The target was a bacterial acyl carrier protein.

Target sequence: MTTTLEGLRAILVKDYQLDPDAVTLDAPLEGLGIDSLGVAELMFTVEDQFRIRLSPDAVPLTTVGDVVRHIDELTAMQHGGDAQIGVVMMESSCVR

Starting binder sequence: SMRRRRLLRELRELKAEAEAMYEEFDAMFEELKRAGASSEAFEALHEEKKSYLLESRAKRVAVQRLLA

Computed backbone of the complex, before any changes:
Amino acid sequence: MTTTLEGLRAILVKDYQLDPDAVTLDAPLEGLGIDSLGVAELMFTVEDQFRIRLSPDAVPLTTVGDVVRHIDELTAMQHGGDAQIGVVMMESSCVR
Amino acid sequence: SMRRRRLLRELRELKAEAEAMYEEFDAMFEELKRAGASSEAFEALHEEKKSYLLESRAKRVAVQRLLA
Repeated sequence: MTTTLEGLRAILVKDYQLDPDAVTLDAPLEGLGIDSLGVAELMFTVEDQFRIRLSPDAVPLTTVGDVVRHIDELTAMQHGGDAQIGVVMMESSCVR
Repeated sequence: SMRRRRLLRELRELKAEAEAMYEEFDAMFEELKRAGASSEAFEALHEEKKSYLLESRAKRVAVQRLLA
């Protein structure tokens, strides 16, 4: 089972061409070269990958760890706490 | 080379277009807030912004891979 961090790292490596070793929990998003447009795009990718809905109320997301924590919080609220949803969501568990 | 230069220009243009649309979407959200718009209007705009930005990024990633 893939953790939230592993799922997020895969996105950042694939779509942001980042070195996987640079994607650590305390890494600042700005330090990874991700500008505000890039953060917005990342969070929409996160919505699809992790099958969560982001709140319109902004939460400060400074580091990779902030994003991981936010994903885990929303997953718990929306899907009953399956923190490993990021990889498994490909099974179409949300039919509509 | 001319091909590489064309691809770099395309990447810059796609990024600039995405940045302009990102700002435009932010302005649209502010207008919905001022108007006291329904949650359905916010959801529709959210989906429109998401669809656009994800498509735009996918194009940029594809161009970047051709440059690698």

All structures and binding effects described here came from computation, and none was measured.

With the mutation Y22F, affinity for the target was predicted to increase. Tyr22, on the binder's first helix, had rested against the target's Leu37 and Ala40. Phenylalanine kept that contact and also reached Ser36. Removing the hydroxyl probably suited this largely nonpolar patch. Elsewhere, binder Leu54 lost touch with target Thr45, as did binder Val61 with target Asp15. This variant became the parent sequence, on which further mutations were made.

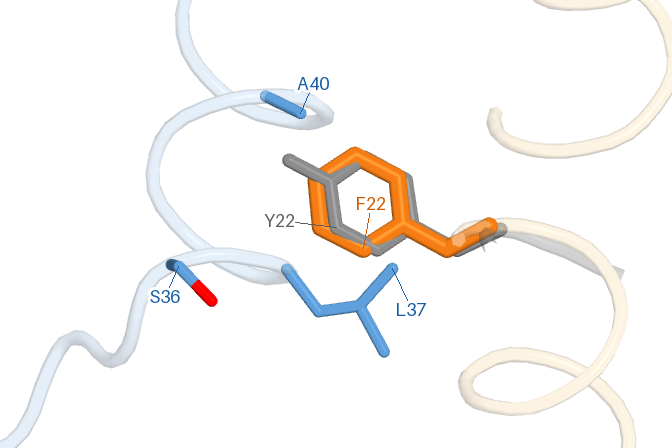
Y22F beside target Ser36, Leu37 and Ala40, with the old side chain in gray, the new one in orange and target residues in blue. Throughout, dashed lines are the polar contacts of just the one model drawn; the description keeps to bonds found in a majority of the models.

Computationally, the binder carrying R57F bound more favorably than the parent sequence. Arg57, on the second helix, had lain against target Tyr16 and Glu41, forming a salt bridge with Glu41 and a hydrogen bond to the backbone of Asp15. Phenylalanine gave up the polar bonds but lay against Asp15, Tyr16 and Glu41, and binder Val61 regained its contact with Asp15. Exposed salt bridges compete with water, so covering this surface with a rigid ring may have been worth more. R57F was carried forward.

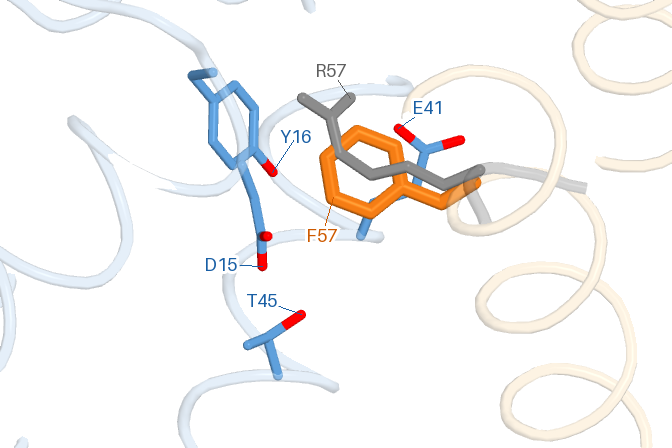
R57F with target Asp15, Tyr16, Glu41 and Thr45.

The next mutation was L53K, and the predicted outcome was a steep decline in binding. Leu53, in the binder's second helix, had leaned on the ring of target Phe44. With lysine there, the complex could not be modelled reliably. A likely reason was the cost of stripping water from a charged group to place it in a hydrophobic contact. The parent sequence was kept.

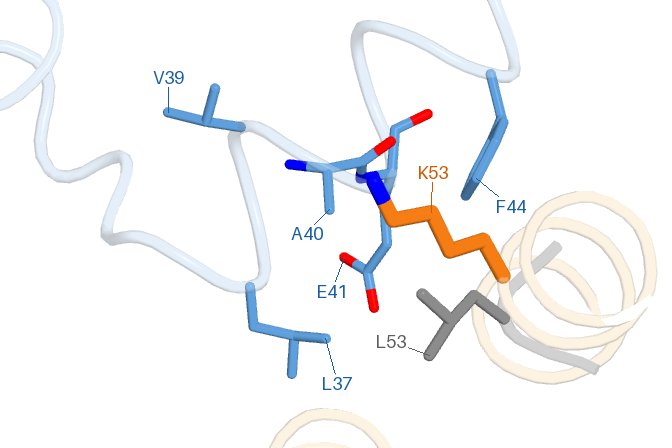
L53K laid onto the earlier design's pose, near target Leu37, Ala40, Glu41 and Phe44.

When F42M, F57R and R60I were combined, affinity was expected to fall sharply. In the parent, Phe42 had no steady contact with the target, Phe57 covered target Asp15, Tyr16 and Glu41, and Arg60 formed a salt bridge with Glu41. The variant gave no dependable binding pose and was dropped. Losing the ring and the salt bridge together may have undermined this end of the interface, but the individual effects could not be separated.

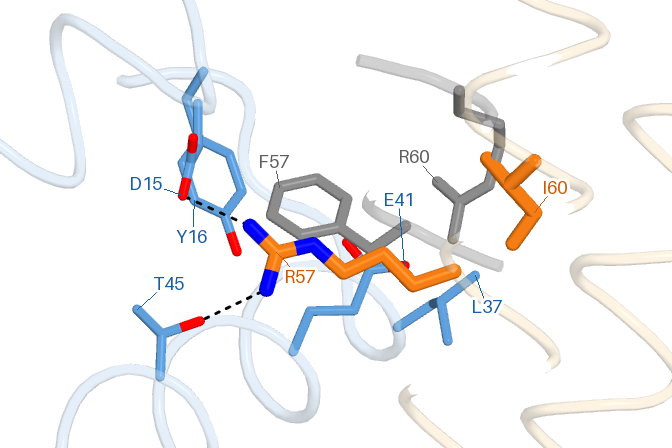
F57R and R60I with target Asp15, Tyr16, Leu37, Glu41 and Thr45.

In the model, the binder carrying R65E bound comparably to the parent sequence. Arg65, near the binder's C-terminus, had donated a hydrogen bond to the backbone of target Lys14, whereas glutamate only grazed target Gln17. That even a charge reversal mattered so little suggested that this peripheral bond contributed little. Arg65 stayed.

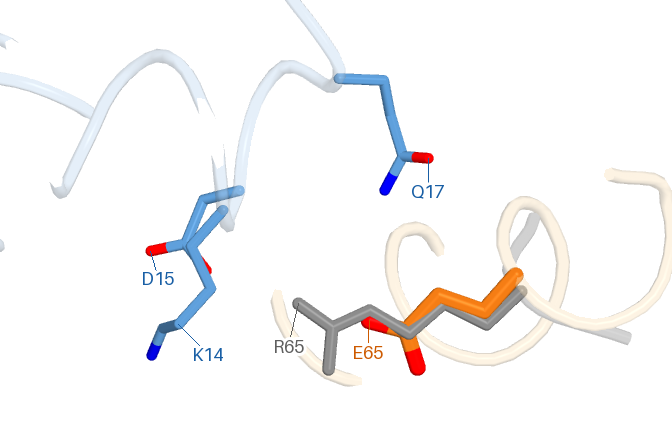
R65E near target Lys14, Asp15 and Gln17.

The binder then received V61T, and computed binding declined. Val61 had touched target Asp15, while threonine, similar in shape but with a hydroxyl replacing a methyl, made no lasting contact. Valine's small nonpolar contact may have helped, although the Y22F variant had improved despite losing it, so the explanation was tentative. Valine was retained.

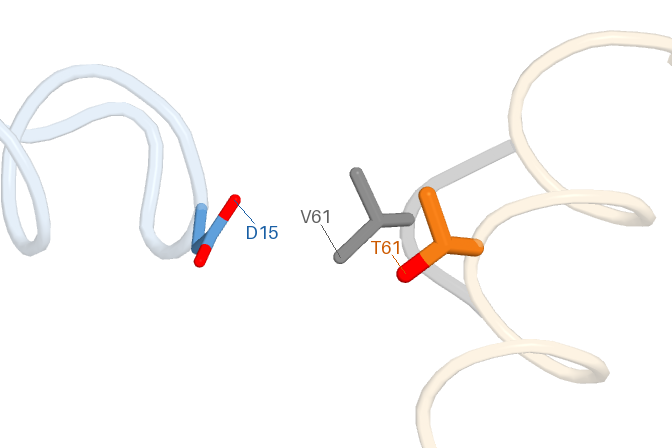
V61T beside target Asp15.

With K15A, E47D and L54I together, affinity was predicted to decrease. Binder Lys15, on the first helix, had paired with target Asp35 and lain along Leu37; alanine lost the salt bridge and hardly reached Leu37. On the second helix, Asp47 preserved the salt bridge to target Arg53, and Ile54 still met target Phe44. Binder His46 gained contact with target Leu54 but lost a hydrogen bond to Arg53. Shortening Lys15 was the most visible loss, though isoleucine's weaker preference for helices could also have counted. None of these mutations was kept.

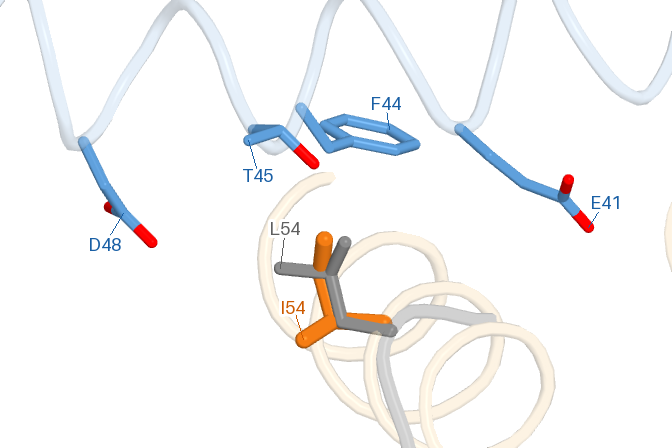
L54I with target Glu41, Phe44, Thr45 and Asp48.

The variant carrying H46Y, L53F and V61L was computed to bind less well than the parent sequence. Binder His46 had sat against target Phe44 and Arg53, hydrogen bonding to Arg53 and Glu47. Tyrosine held on to Phe44 and Glu47 but lost Arg53. Binder Phe53 touched target Leu37 as well as Phe44, and Leu61 still met target Asp15. The larger side chains may have fitted less comfortably, or the missing Arg53 contact may have mattered. The parent was unchanged.

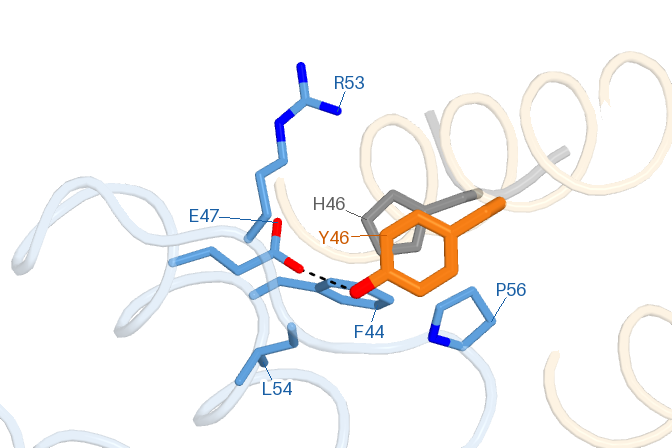
H46Y among target Phe44, Glu47, Arg53, Leu54 and Pro56.

Next came F22L, L54K and F57R, for which the predicted outcome was weaker binding. Binder Leu22 kept target Leu37 and Ala40 but lost Ser36. Lys54 traded contact with target Phe44 for a salt bridge to Asp48, and Arg57 bonded to target Glu41 and the Asp15 backbone without covering Tyr16. The binder shifted, bringing its Glu19 to target Leu37 and its Phe29 to Pro56, while its Val61 left Asp15. The new salt bridges apparently did not repay the lost nonpolar packing, and the variant was set aside.

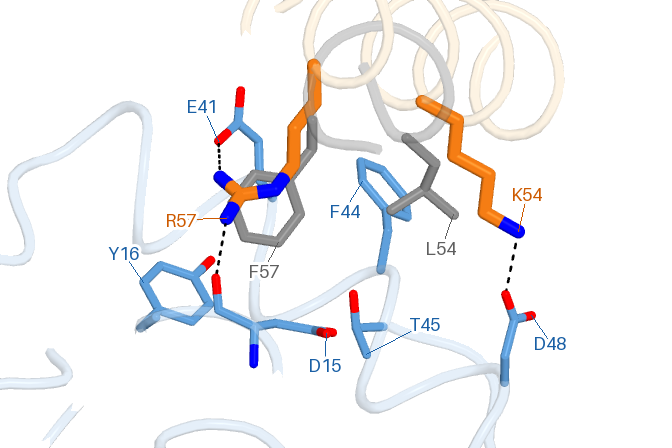
F57R and L54K with target Asp15, Tyr16, Glu41, Phe44 and Asp48.

In the case of L53E, affinity was expected to drop steeply. Replacing the leucine that met target Phe44 with glutamate left no credible model of the complex. Both signs of charge had now fared badly here, which pointed to a need for a hydrophobic side chain more than to any particular repulsion. Leu53 remained.

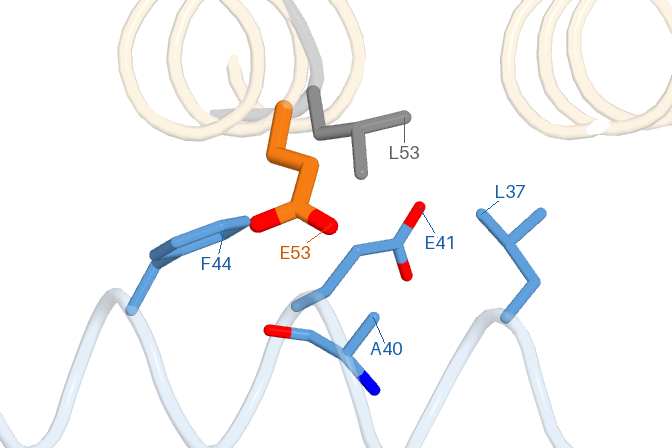
L53E laid onto the earlier design's pose, near target Leu37, Ala40, Glu41 and Phe44.

Computationally, the binder carrying L53N bound far less favorably than the parent sequence. Asparagine touched target Glu41 in place of Phe44, and the binder settled in a different position. Its Phe22 left target Ser36 and met Glu41, its Leu54 reached Asp15, and its Arg60 reached Leu37. Even a neutral polar group of about leucine's size thus seemed unable to hold the helix against Phe44. The mutation was discarded.

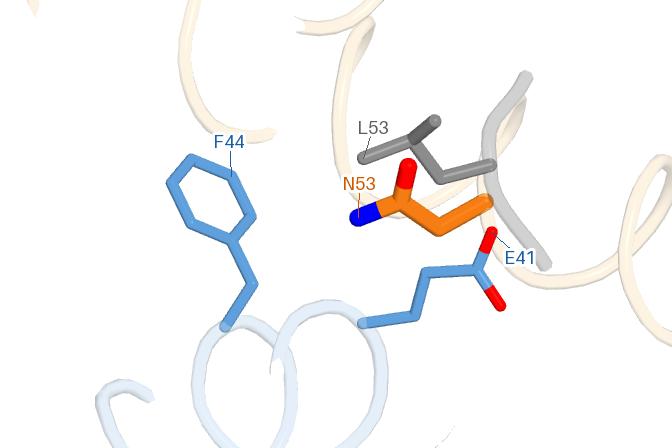
L53N with target Glu41 and Phe44, the old binder laid onto the new pose.

The mutations E19M, E43A and E47D were made together, and the predicted outcome was an improvement. Binder Glu19 had sat near the like charge of target Asp35, whereas methionine lay against Leu37. Binder Glu43 and Glu47 had both formed salt bridges with target Arg53. Afterward, Ala43 hydrogen bonded to that arginine through its backbone, Asp47 kept a salt bridge, and binder His46 lost its hydrogen bond to it. Relief of repulsion and a better fit around Arg53 were both plausible, but this variant alone could not distinguish them. It became the parent sequence.

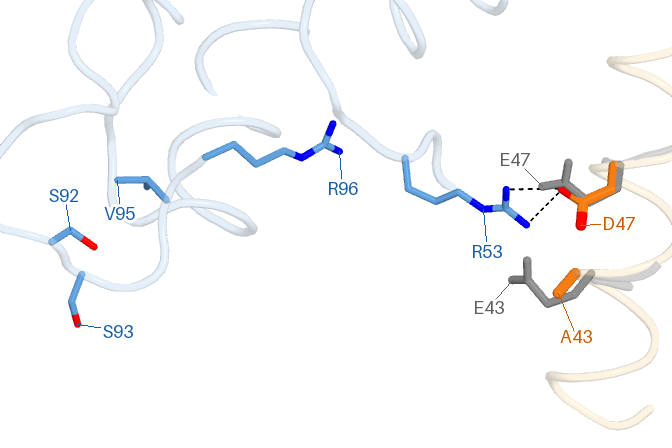
E43A and E47D with target Arg53, Ser92, Ser93, Val95 and Arg96.

With Q64N, affinity was predicted to stay about the same. Binder Gln64, near the end of the second helix, only brushed target Gln17, and the shorter asparagine did likewise. Little seemed to depend on this edge position, and glutamine was kept.

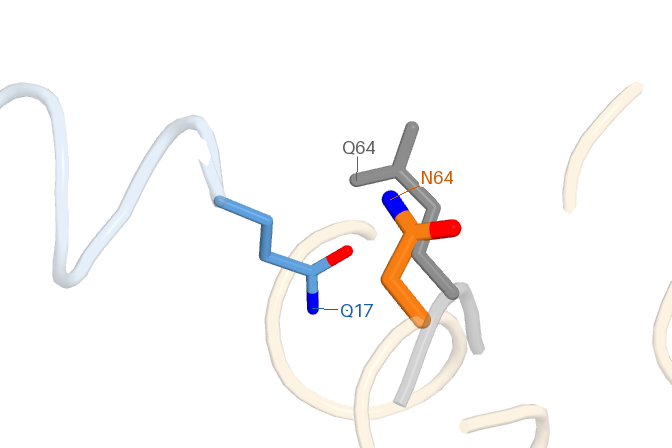
Q64N beside target Gln17.

The binder carrying M19R, K49Y and F57W was modelled as binding much more weakly than the parent sequence. Arg19 stayed on target Leu37 and added a salt bridge to Asp35, and Tyr49 met target Phe44 as lysine had. Trp57 touched target Asp15 and Glu41 but not Tyr16. Binder Arg65 lost its bond to target Lys14, while binder Ala18, Phe42 and Lys50 gained packing against target Leu37, Pro56 and Glu47, respectively. Tryptophan may have been too bulky, but the contacts did not explain so large a decline. The variant was not adopted.

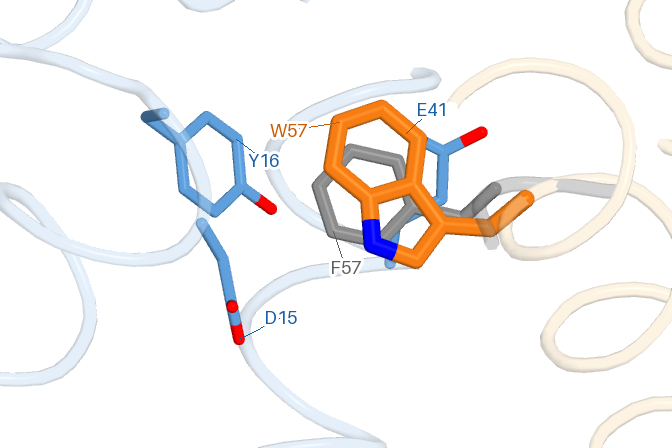
F57W with target Asp15, Tyr16 and Glu41.

Another variant combined K15S, F57R and V61R, and its computed binding declined. Binder Ser15 lost lysine's hold on target Asp35 and Leu37. Arg57 touched target Glu41 and hydrogen bonded to Thr45, leaving Asp15 and Tyr16. Arg61 engaged target Asp15 through a salt bridge and a backbone hydrogen bond, while binder Arg65 lost its bond to Lys14. The added polar bonds seemingly could not replace Lys15 and Phe57, so the parent was kept.

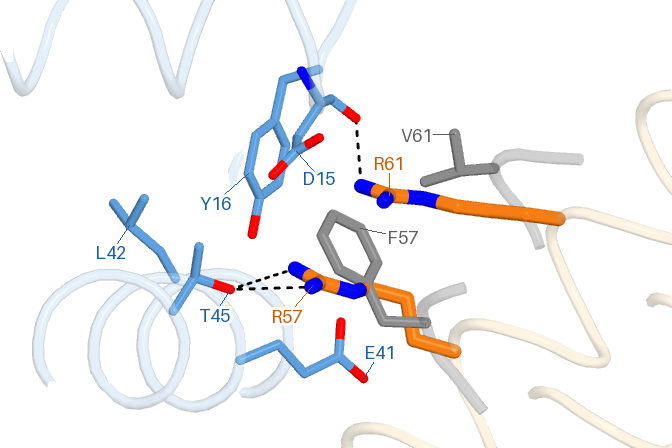
F57R and V61R with target Asp15, Tyr16, Glu41 and Thr45.

With K15R, L53Q and F57N, affinity was predicted to fall greatly, and no trustworthy pose emerged. Arginine preserved the charge with which binder Lys15 had met target Asp35. Polar amides, however, replaced Leu53, which in this parent touched target Leu37 and Phe44, and Phe57, which covered target Tyr16 and its neighbors. Given the earlier single mutations, those replacements were the likelier causes. The variant was dropped.

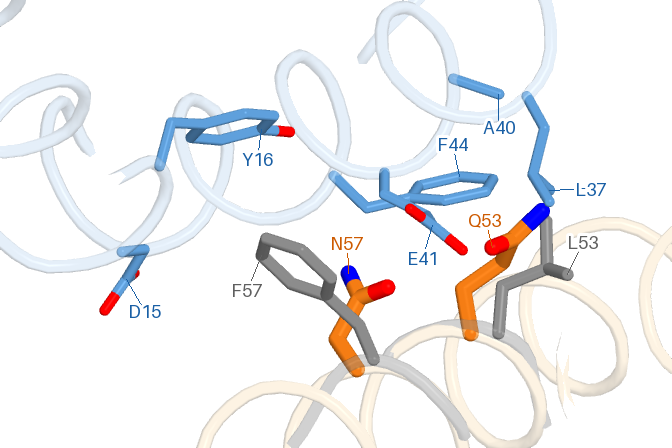
L53Q and F57N laid onto the earlier design's pose, near target Tyr16, Leu37, Glu41 and Phe44.

In the calculations, the binder carrying K50L, L53M and Q64M bound far worse than the parent sequence, and its position on the target was uncertain. Binder Lys50 had rested on target Phe44 while forming salt bridges with Glu47 and Asp48, which leucine could not do. Methionine at 53 was hydrophobic but more flexible and differently shaped than leucine, and Gln64 had been only marginally involved. Positions 50 and 53 were therefore the main suspects, and the parent stood.

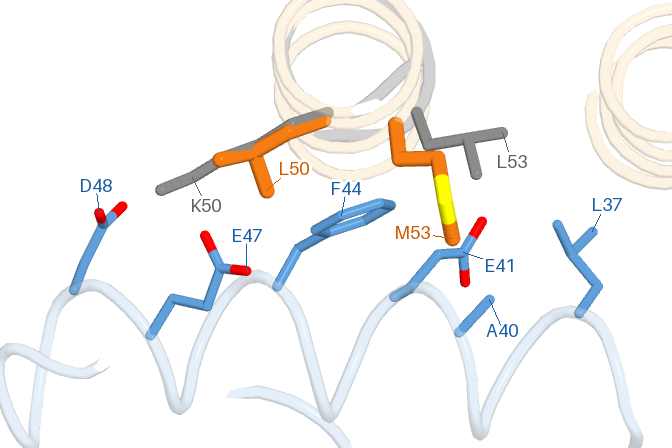
L53M and K50L laid onto the earlier design's pose, near target Leu37, Phe44, Glu47 and Asp48.

The reversion M19E was then made, and predicted binding was essentially unchanged. Binder residue 19 gave up its contact with target Leu37 and again placed a negative charge near Asp35, at little apparent cost. This suggested that the earlier gain from E19M, E43A and E47D came mainly from one or both of the mutations facing target Arg53. Met19 was retained.

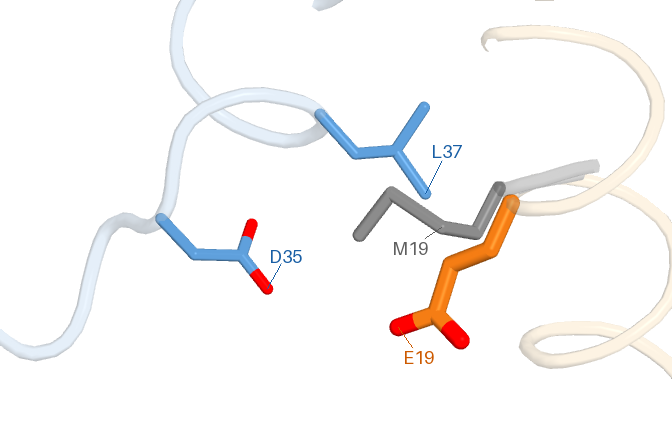
M19E with target Asp35 and Leu37.

The best design carried E19M, Y22F, E43A, E47D and R57F. It was predicted to bind far better than the starting binder, with a confidently modelled interface.

Final binder sequence: SMRRRRLLRELRELKAEAMAMFEEFDAMFEELKRAGASSEAFAALHDEKKSYLLESFAKRVAVQRLLA

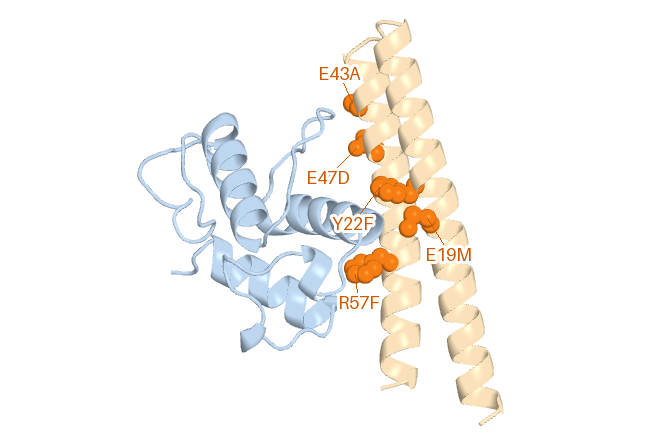
The final complex, with the target in pale blue, the binder in pale orange and side chains that differ from the start as orange spheres.

For this target, the predictions favored a nonpolar center over its Leu37, Ala40 and Phe44. Binder Leu53 was the most clearly sensitive position, with Leu54 beside it on Phe44 and Phe22 covering Leu37 and Ala40. Phenylalanine at binder position 57 suited the surface around target Tyr16 better than arginine, and valine was preferred to threonine at 61.

Around that center, the favored designs matched the target's charges. Binder Lys15 met Asp35, Lys50 met Glu47 and Asp48, and Arg60 met Glu41, while binder Ala43 and Asp47 engaged target Arg53, with binder His46 alongside. These positions were changed only in combinations, so their separate value remained less certain. Binder positions 19, 64 and 65 tolerated the single substitutions tried. The predictions argued most strongly against charged or polar residues at binder position 53, and more tentatively against enlarging side chains that already fitted or trading nonpolar packing for extra salt bridges.